Side-chain preferences of a minibinder against a Parcubacteria Nmd3 N-terminal domain-containing protein

The starting design is a 74-residue minibinder that lays its second helix across strands and loops of the target, an Nmd3 N-terminal domain-containing protein from the Parcubacteria group. All structures and binding outcomes described here are computed, and none has been measured.

The target sequence, which may be one domain of the protein, is: MRNGRSKTANARYAPERTEREFPKGVKGIVFCDTCGITYYKKAWHHNLRHFKSFEKDVPVVFRTCPACQMIKNKQFEGRVSVVNVPSKFQGEVERLIRGYGERAYQRDPLDRVIAVKKTKGGCEVTTTENQLAQKLARKIAETFKAARVAVSHSASPSDVAFITVTFS

The starting binder sequence is: NLEKLIKKLEEAIKEFIKKLAIYVAAKIKVEKRGKETKEEKKKLEKLVAETLDAFQQAFKAFLKVKKKIEELMQ

Predicted complex (target, then binder):
Amino acid sequence: MRNGRSKTANARYAPERTEREFPKGVKGIVFCDTCGITYYKKAWHHNLRHFKSFEKDVPVVFRTCPACQMIKNKQFEGRVSVVNVPSKFQGEVERLIRGYGERAYQRDPLDRVIAVKKTKGGCEVTTTENQLAQKLARKIAETFKAARVAVSHSASPSDVAFITVTFS
Amino acid sequence: NLEKLIKKLEEAIKEFIKKLAIYVAAKIKVEKRGKETKEEKKKLEKLVAETLDAFQQAFKAFLKVKKKIEELMQ
């Protein structure tokens, strides 16, 4: 994690990417040094339009947000493997996945589709949140009646959802 | 492409400088009087928020340019 002002004193004790809130002790506005989202009022935001109250001075800190930290560490909390997709639907499936991911990202800056990788007969999707992966899989199955969903989870260190969506 | 991203960055920087100048001018006026009204305090708070929002947009535009350059250099 880069910080242009603060020492790394708290980095040793900072929790892994399991927290959505920034560690206590930061009193100003935090900008993500990788994607530019901002932390204030106990949440990450796309903009500062609703930032209202300041102390006399507003400290500005640059840190890596939880989502970018997860991506940098090559981690994810959800993976959807979409298999046996008829060629006629492959473009539509990818557009659905990317559109769904964009809408999730707009509602919550930490809720992202990380990657969509093409595979033979489909694609593999990773997400920052396991719930996003589950919702995405359900959306695919609702949109394409020939698709069936199977869900499993791994144990520690985080609850990772592994989901297969199989077209028949 | 990179040229389009740089143009967006230039536009965002111009907007940030404009917002900053408006805030600074308003702040100086209040400080010369030595006392601010309740209405002026709320106006200054809004100008700070708008200036910071403009900074964020410029920073995001910069990050997109940086990322594009990194991709092209790989």
């Amino acid at each position: 994690m880069r910080n242009g002002r603060s020492k790394t004193a708290n980095a040793r004790y900072a929790p892994e990417r399991t927290e959505r809130e920034f560690p206590k002790g930061v009193k100003g506005i935090v900008f993500c040094d990788t994607c530019g989202i901002t932390y204030y009022k106990k949440a990450w935001h796309h903009n500062l339009r609703h930032f209202k109250s300041f102390e006399k001075d507003v400290p500005v800190v640059f840190r890596t947000c939880p989502a970018c930290q997860m991506i940098k560490n090559k981690q994810f909390e959800g993976r959807v493997s979409v298999v046996n997709v008829p060629s006629k639907f492959q473009g539509e499936v990818e557009r659905l996945i990317r559109g769904y991911g964009e809408r999730a990202y707009q509602r919550d800056p930490l809720d992202r589709v990380i990657a969509v990788k093409k595979t033979k007969g489909g694609c593999e999707v990773t997400t920052t949140e396991n719930q996003l992966a589950q919702k995405l899989a359900r959306k695919i199955a609702e949109t394409f009646k020939a698709a069936r969903v199977a869900v499993s989870h791994s144990a520690s260190p985080s609850d990772v959802a592994f989901i297969t969506v199989t077209f028949s | 492409n990179l040229e389009k991203l740089i143009k967006k960055l230039e536009e965002a920087i111009k907007e940030f400088i404009k917002k900053l100048a408006i805030y600074v001018a308003a702040k100086i006026k209040v400080e010369k009087r030595g006392k601010e009204t309740k209405e002026e305090k709320k106006k200054l708070e809004k100008l700070v928020a708008e200036t910071l929002d403009a900074f964020q947009q410029a920073f995001k535009a910069f990050l997109k340019v940086k990322k594009k350059i990194e991709e092209l250099m790989q």

Binder Phe55 and Phe59 rest against target Phe31 and Phe62, flanked by binder Leu52 on target Ile29 and Phe51 and by binder Leu63 on the target loop from Asp33 to Cys35. Hydrogen bonds run from binder side chains to the target backbone: Asp53 to target Leu48, Gln56 to target Gly36 and His46, and Lys60 to target His46. Each variant carries substitutions in the binder and is built on the current lead, the best design so far, initially the starting design.

With Gln56→Thr + Leu63→Asp in place, predicted binding is weaker than for the current lead. The variant cannot be placed reliably on the target. Threonine is probably too short for glutamine's hydrogen bonds to target Gly36 and His46, while aspartate would bring a like charge beside target Asp33.

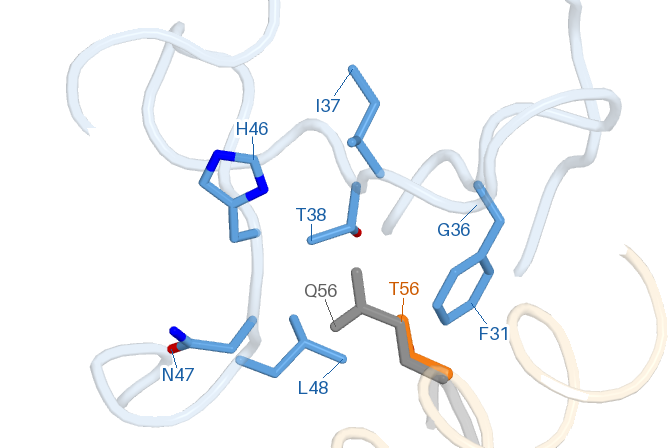
Gln56→Thr is overlaid on the earlier pose near target Gly36, Thr38 and His46, with the old side chain gray, the new one orange and target residues blue. Only one of the repeated predictions is pictured each time, with dashes for its possible hydrogen bonds; the text follows the consensus of the predictions, so the two can differ.

Relative to the current lead, Lys60→Gln + Leu63→Arg makes the modelled interaction weaker. No dependable arrangement emerges. Arginine may be a poor substitute for the compact leucine against target Asp33 to Cys35, although replacing the lysine beside target Gly36 could also contribute.

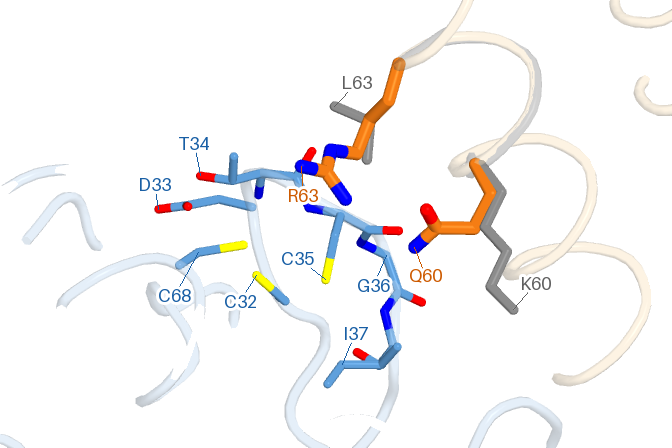
Lys60→Gln + Leu63→Arg is overlaid on the earlier pose beside target Cys32 to Ile37.

The predicted effect of Leu52→Val + Asp53→Glu on binding is negative. Both substitutions preserve chemical character, yet the binder's placement becomes uncertain. Valine may fall short of target Ile29 and Phe51, and the longer glutamate may miss the backbone of target Leu48.

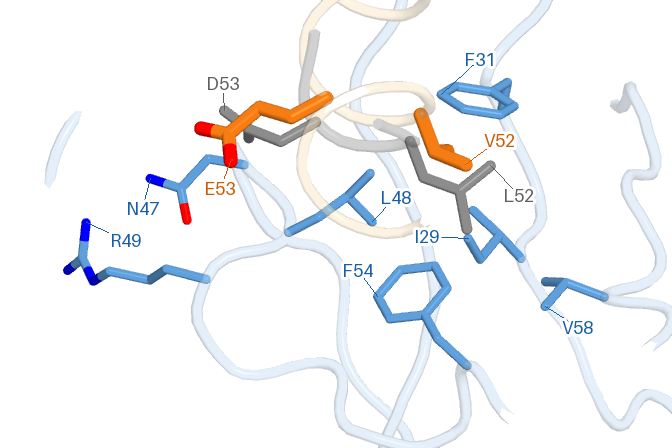
Leu52→Val + Asp53→Glu is shown with target Ile29, Phe31, Leu48 and Arg49.

Set against the current lead, the Asp53→Leu + Phe59→His variant is inferior in computed binding. Its contacts cannot be assigned with confidence. Leucine cannot supply aspartate's hydrogen bond to target Leu48, and histidine, more polar than phenylalanine, probably suits target Phe31 and Phe62 less well.

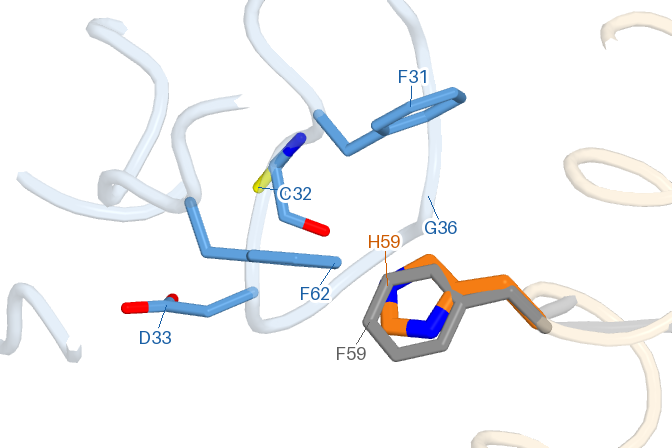
Phe59→His is overlaid on the earlier pose near target Phe31, Gly36 and Phe62.

Ala49→Asn + Lys60→Asn is predicted to be unfavorable. The complex is poorly defined. Binder Ala49 only grazes target Leu48 and Phe51, where a larger polar group may fit badly, and asparagine at position 60 may not reach target His46 as lysine does.

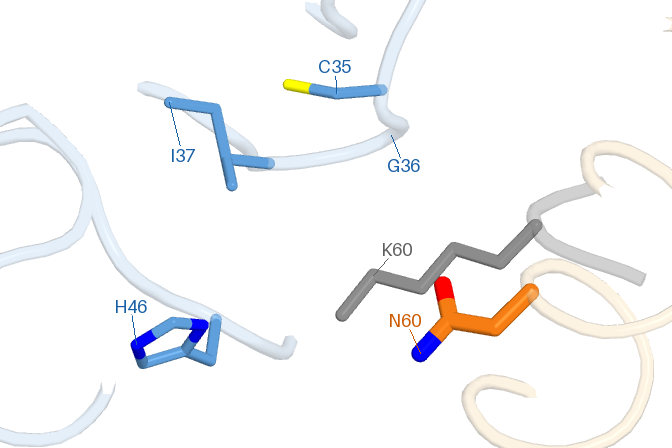
Lys60→Asn is shown with target Gly36 and His46.

With Leu52→Arg + Gln56→Glu in place, binding is expected to be weaker than for the current lead. The binder finds no convincing position. Arginine would put a charge against nonpolar target Ile29 and Phe51, and glutamate lacks the amide with which glutamine can donate hydrogen bonds to backbone carbonyls.

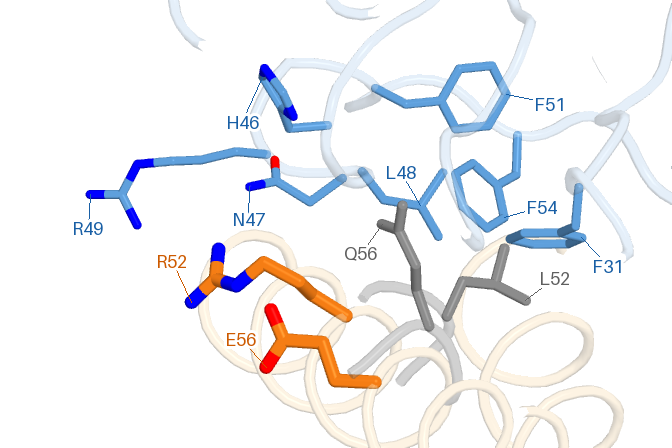
Leu52→Arg + Gln56→Glu is shown with target Phe31, His46, Leu48 and Phe51.

Relative to the current lead, Val48→Leu + Gln56→Leu weakens the predicted interaction. The bound geometry is unresolved. Since binder Val48 has no consistent target contact, the likelier cause is the loss of glutamine's hydrogen bonds to target Gly36 and His46.

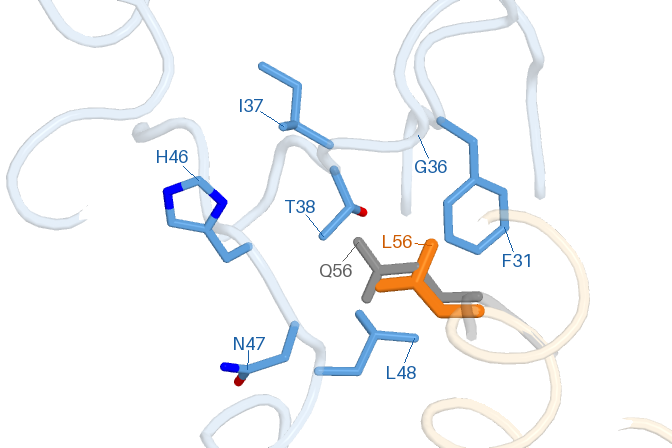
Gln56→Leu is shown with target Phe31, Gly36, Thr38 and His46.

The computed effect of Leu52→Met + Lys60→Thr is negative. Without a trustworthy structure, the reason is unclear. Flexible methionine may fit target Ile29 and Phe51 less snugly than leucine, and the β-branched threonine replacing lysine beside target Gly36 is generally less suited to a helix.

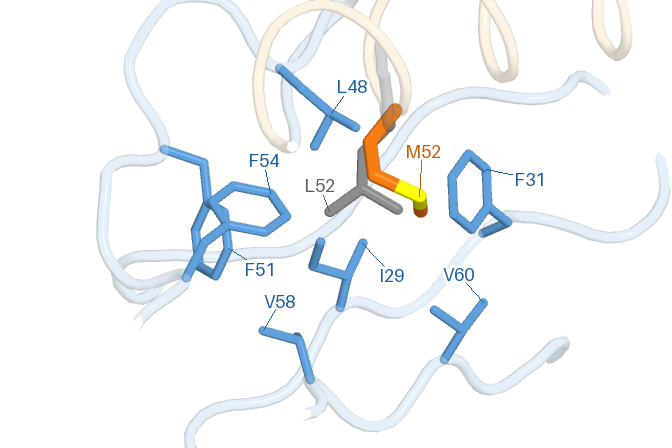
Leu52→Met is shown with target Ile29, Phe31, Phe51 and Phe54.

Set against the current lead, the Ala26→Phe + Phe59→Leu variant is far superior in predicted binding and becomes the new lead. Binder Leu59 keeps the contacts with target Phe31, Gly36 and Phe62 but gives up target Asp33, while binder Asp53 loses its hydrogen bond and close packing with target Leu48. Binder position 26, in the first helix, has no consistent target contact before or after. The contacts therefore do not explain the gain. Phe26 might stabilize the binder's own fold, but neither substitution is tested alone.

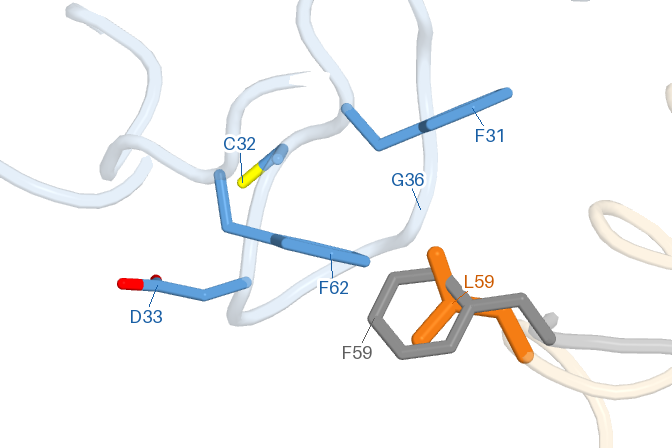
Phe59→Leu is shown with target Phe31, Asp33, Gly36 and Phe62.

Lys60→Thr + Leu63→Lys is predicted to be strongly unfavorable. The binder no longer settles in a defined place. Threonine probably forfeits the hydrogen bond to target His46, and lysine appears not to replace leucine's packing on the target loop, despite the opposite charge of target Asp33.

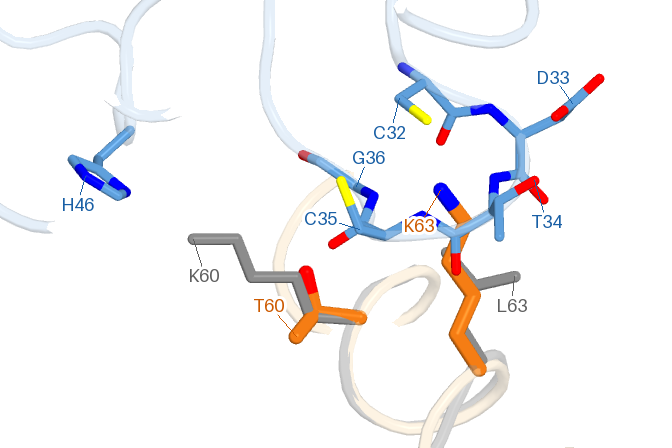
Lys60→Thr + Leu63→Lys is overlaid on the earlier pose near target Asp33 to Gly36 and His46.

With Glu45→Asp + Asp53→Val in place, modelled binding is weaker than for the current lead. Binder Glu45 lies near the like charge of target Glu55, whereas aspartate rests against target Phe54. Valine meets target Leu48 and Arg49, where binder Asp53 only brushes the former. Further contacts appear, including a salt bridge from binder Glu36 to target Lys56. These gains leave the decline unexplained and show that added contacts need not improve a design.

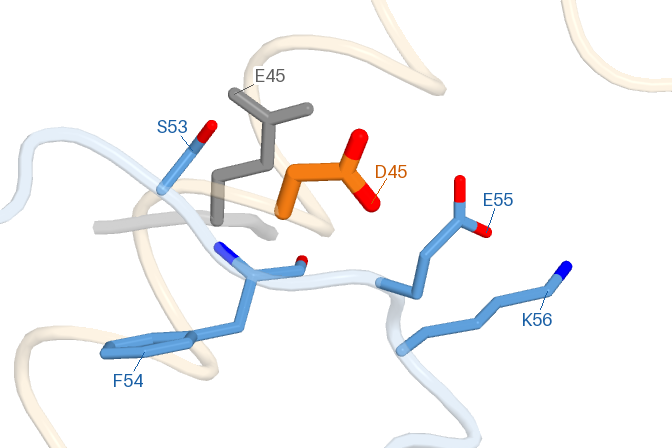
Glu45→Asp is shown with target Ser53 to Lys56.

Relative to the current lead, Leu52→Gly + Leu63→Glu makes the predicted interaction much weaker. No reliable complex results. In this lead, binder Leu52 only skims target Ile29, Phe31, Leu48 and Val60, but glycine removes that cover and may loosen the helix. Glutamate in place of binder Leu63 may also repel target Asp33.

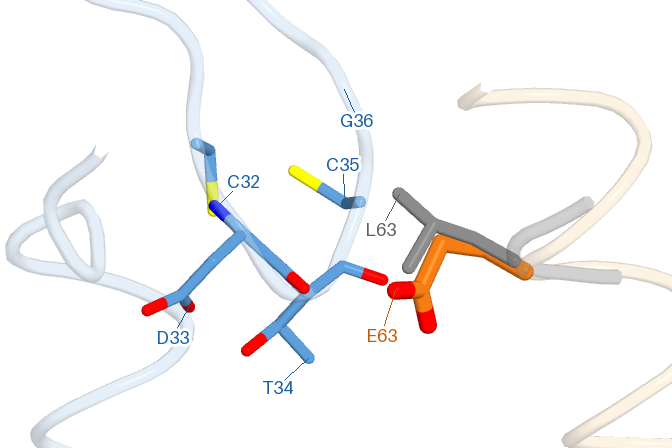
Leu63→Glu is overlaid on the earlier pose beside target Cys32 to Gly36.

The computed effect of Leu52→Ile + Phe55→Leu is about neutral, and the lead is unchanged. Isoleucine sits more closely on target Ile29 and reaches target Phe54, while leucine at position 55 keeps target Phe31 but loses target Phe62. Salt bridges form from binder Lys27 to target Asp57 and from binder Asp53 to target Arg49. The gains and the loss may roughly cancel.

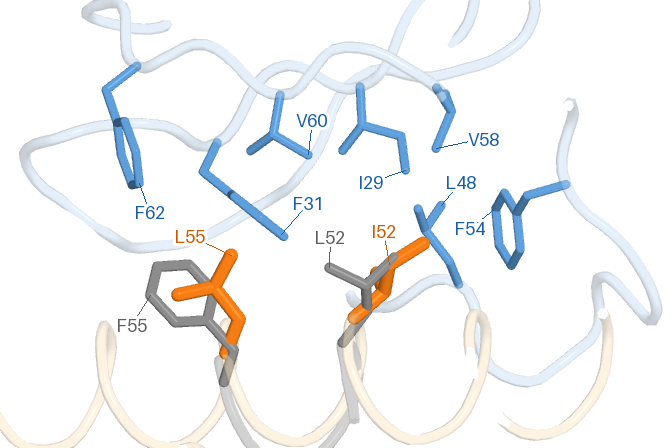
Leu52→Ile + Phe55→Leu is shown with target Ile29, Phe31, Phe54 and Phe62.

Set against the current lead, the Phe55→Met + Leu63→Phe variant is far inferior in predicted binding. Its placement is uncertain although both positions remain hydrophobic, which suggests that shape matters. Methionine offers no ring to target Phe31 and Phe62, and phenylalanine may be too bulky for the target loop at Asp33 to Cys35.

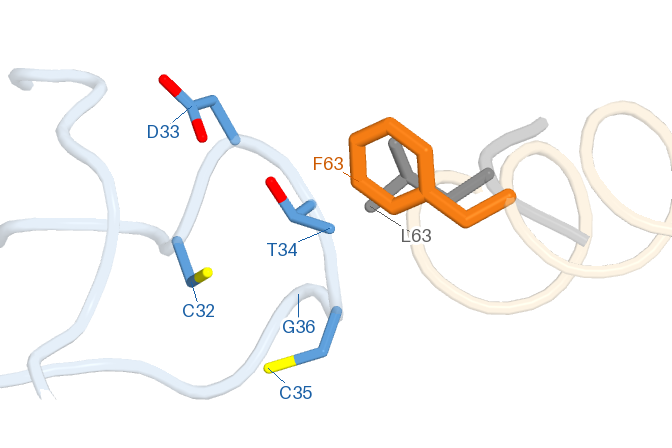
Leu63→Phe is shown with target Asp33, Thr34 and Cys35.

Asp53→Glu + Glu70→Arg has essentially no predicted effect and is not carried forward. Glutamate turns a glancing contact with target Leu48 into closer packing, with no evident benefit. Binder position 70 has no lasting target contact with either charge.

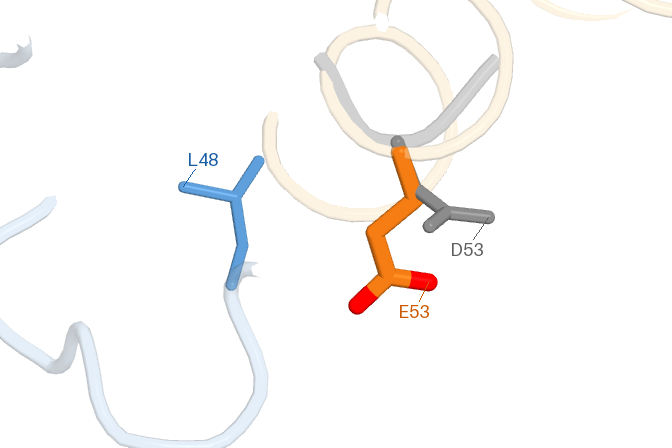
Asp53→Glu is shown with target Leu48.

With Glu45→Phe + Leu59→Glu in place, computed binding is much weaker than for the current lead. The variant has no well-defined bound position. Phenylalanine removes a like charge near target Glu55, but any benefit is probably outweighed by burying a carboxylate where leucine meets target Phe31, Gly36 and Phe62.

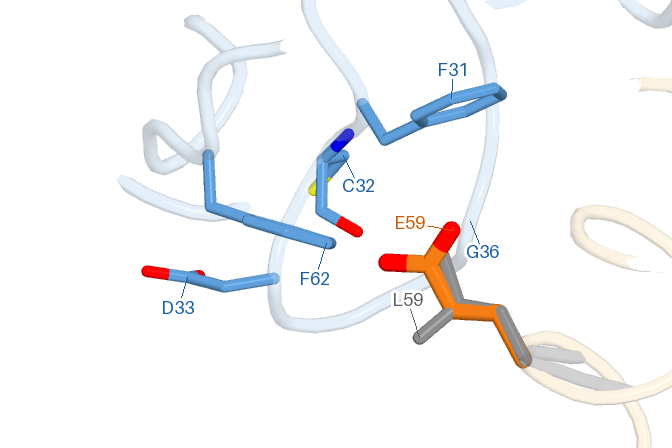
Leu59→Glu is overlaid on the earlier pose near target Phe31, Asp33 and Phe62.

Relative to the current lead, Leu59→Phe + Lys60→Ser makes the predicted interaction stronger, and the variant takes the lead. The restored phenylalanine regains target Asp33, and serine hydrogen-bonds to the backbone of target Gly36 in place of lysine's bond to target His46. Elsewhere, binder Glu36 forms a salt bridge with target Lys56, and binder Glu45 lies against target Phe54, their backbones hydrogen-bonded. The credit cannot be divided, but the result suggests that the earlier large gain did not depend on leucine at position 59.

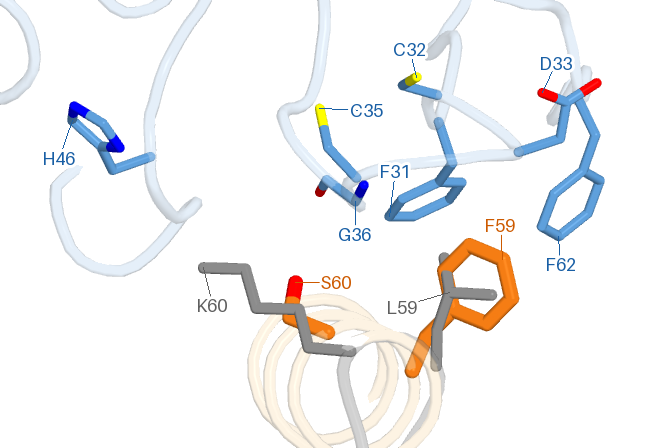
Leu59→Phe + Lys60→Ser is shown with target Phe31, Asp33, Gly36, His46 and Phe62.

The predicted effect of Lys46→Leu + Ser60→Met is positive, and both substitutions are kept. Binder Lys46 scarcely reaches target Lys52, whereas leucine rests against it, perhaps helped by the removal of a like charge. Methionine trades serine's hydrogen bond for packing against target Gly36. Binder Asp53 gains a salt bridge to target Arg49 and binder Gln56 a hydrogen bond to target Thr38, while the contacts just acquired by binder Glu36 and Glu45 disappear. Either substitution could underlie the improvement.

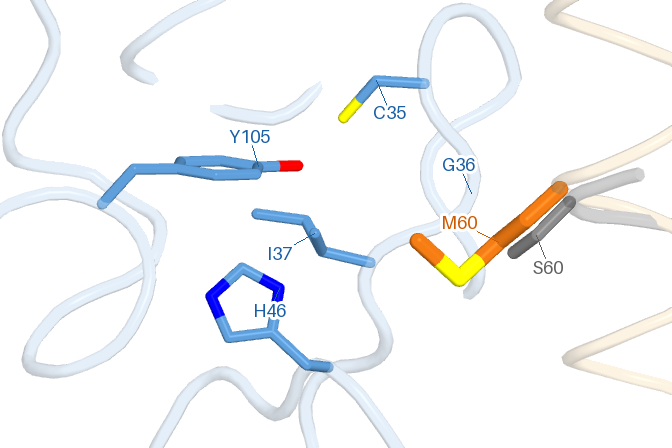
Ser60→Met is shown with target Gly36, Ile37, His46 and Tyr105.

This variant is the best design overall, with a confidently modelled interface and far better predicted binding than the start, from which it differs by Ala26→Phe + Lys46→Leu + Lys60→Met.

Its sequence is: NLEKLIKKLEEAIKEFIKKLAIYVAFKIKVEKRGKETKEEKKKLELLVAETLDAFQQAFMAFLKVKKKIEELMQ

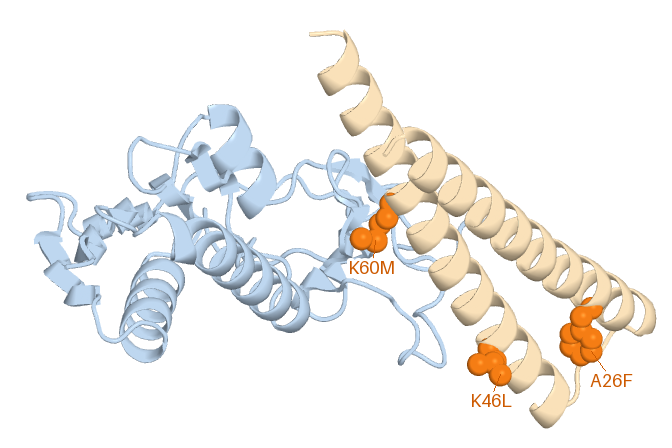
The whole final complex is shown with the target pale blue, the binder pale orange and the side chains that differ from the start as orange spheres.

The predictions favor a helix with a hydrophobic face surrounding a glutamine, although paired substitutions make each positional preference an inference. In the best design, binder Gln56 hydrogen-bonds to target Thr38 and the backbone of target Gly36, His45, His46 and Leu48. Around it, binder Leu52, Phe55 and Phe59 together cover target Phe31, Leu48, Phe54 and Phe62. Isoleucine at 52 with leucine at 55 appears tolerated, as does leucine at 59. Binder Leu63 fits the target loop from Asp33 to Cys35, and every variant replacing it or binder Gln56 fares worse.

At the margins, the predictions favor binder Leu46 against target Lys52, binder Asp53 beside target Arg49, and methionine or serine at binder position 60 against target Gly36, with binder Phe26 retained outside the interface. They argue against charge at binder positions 52, 56, 59 and 63, glycine at 52, histidine at 59 and an aromatic ring at 63.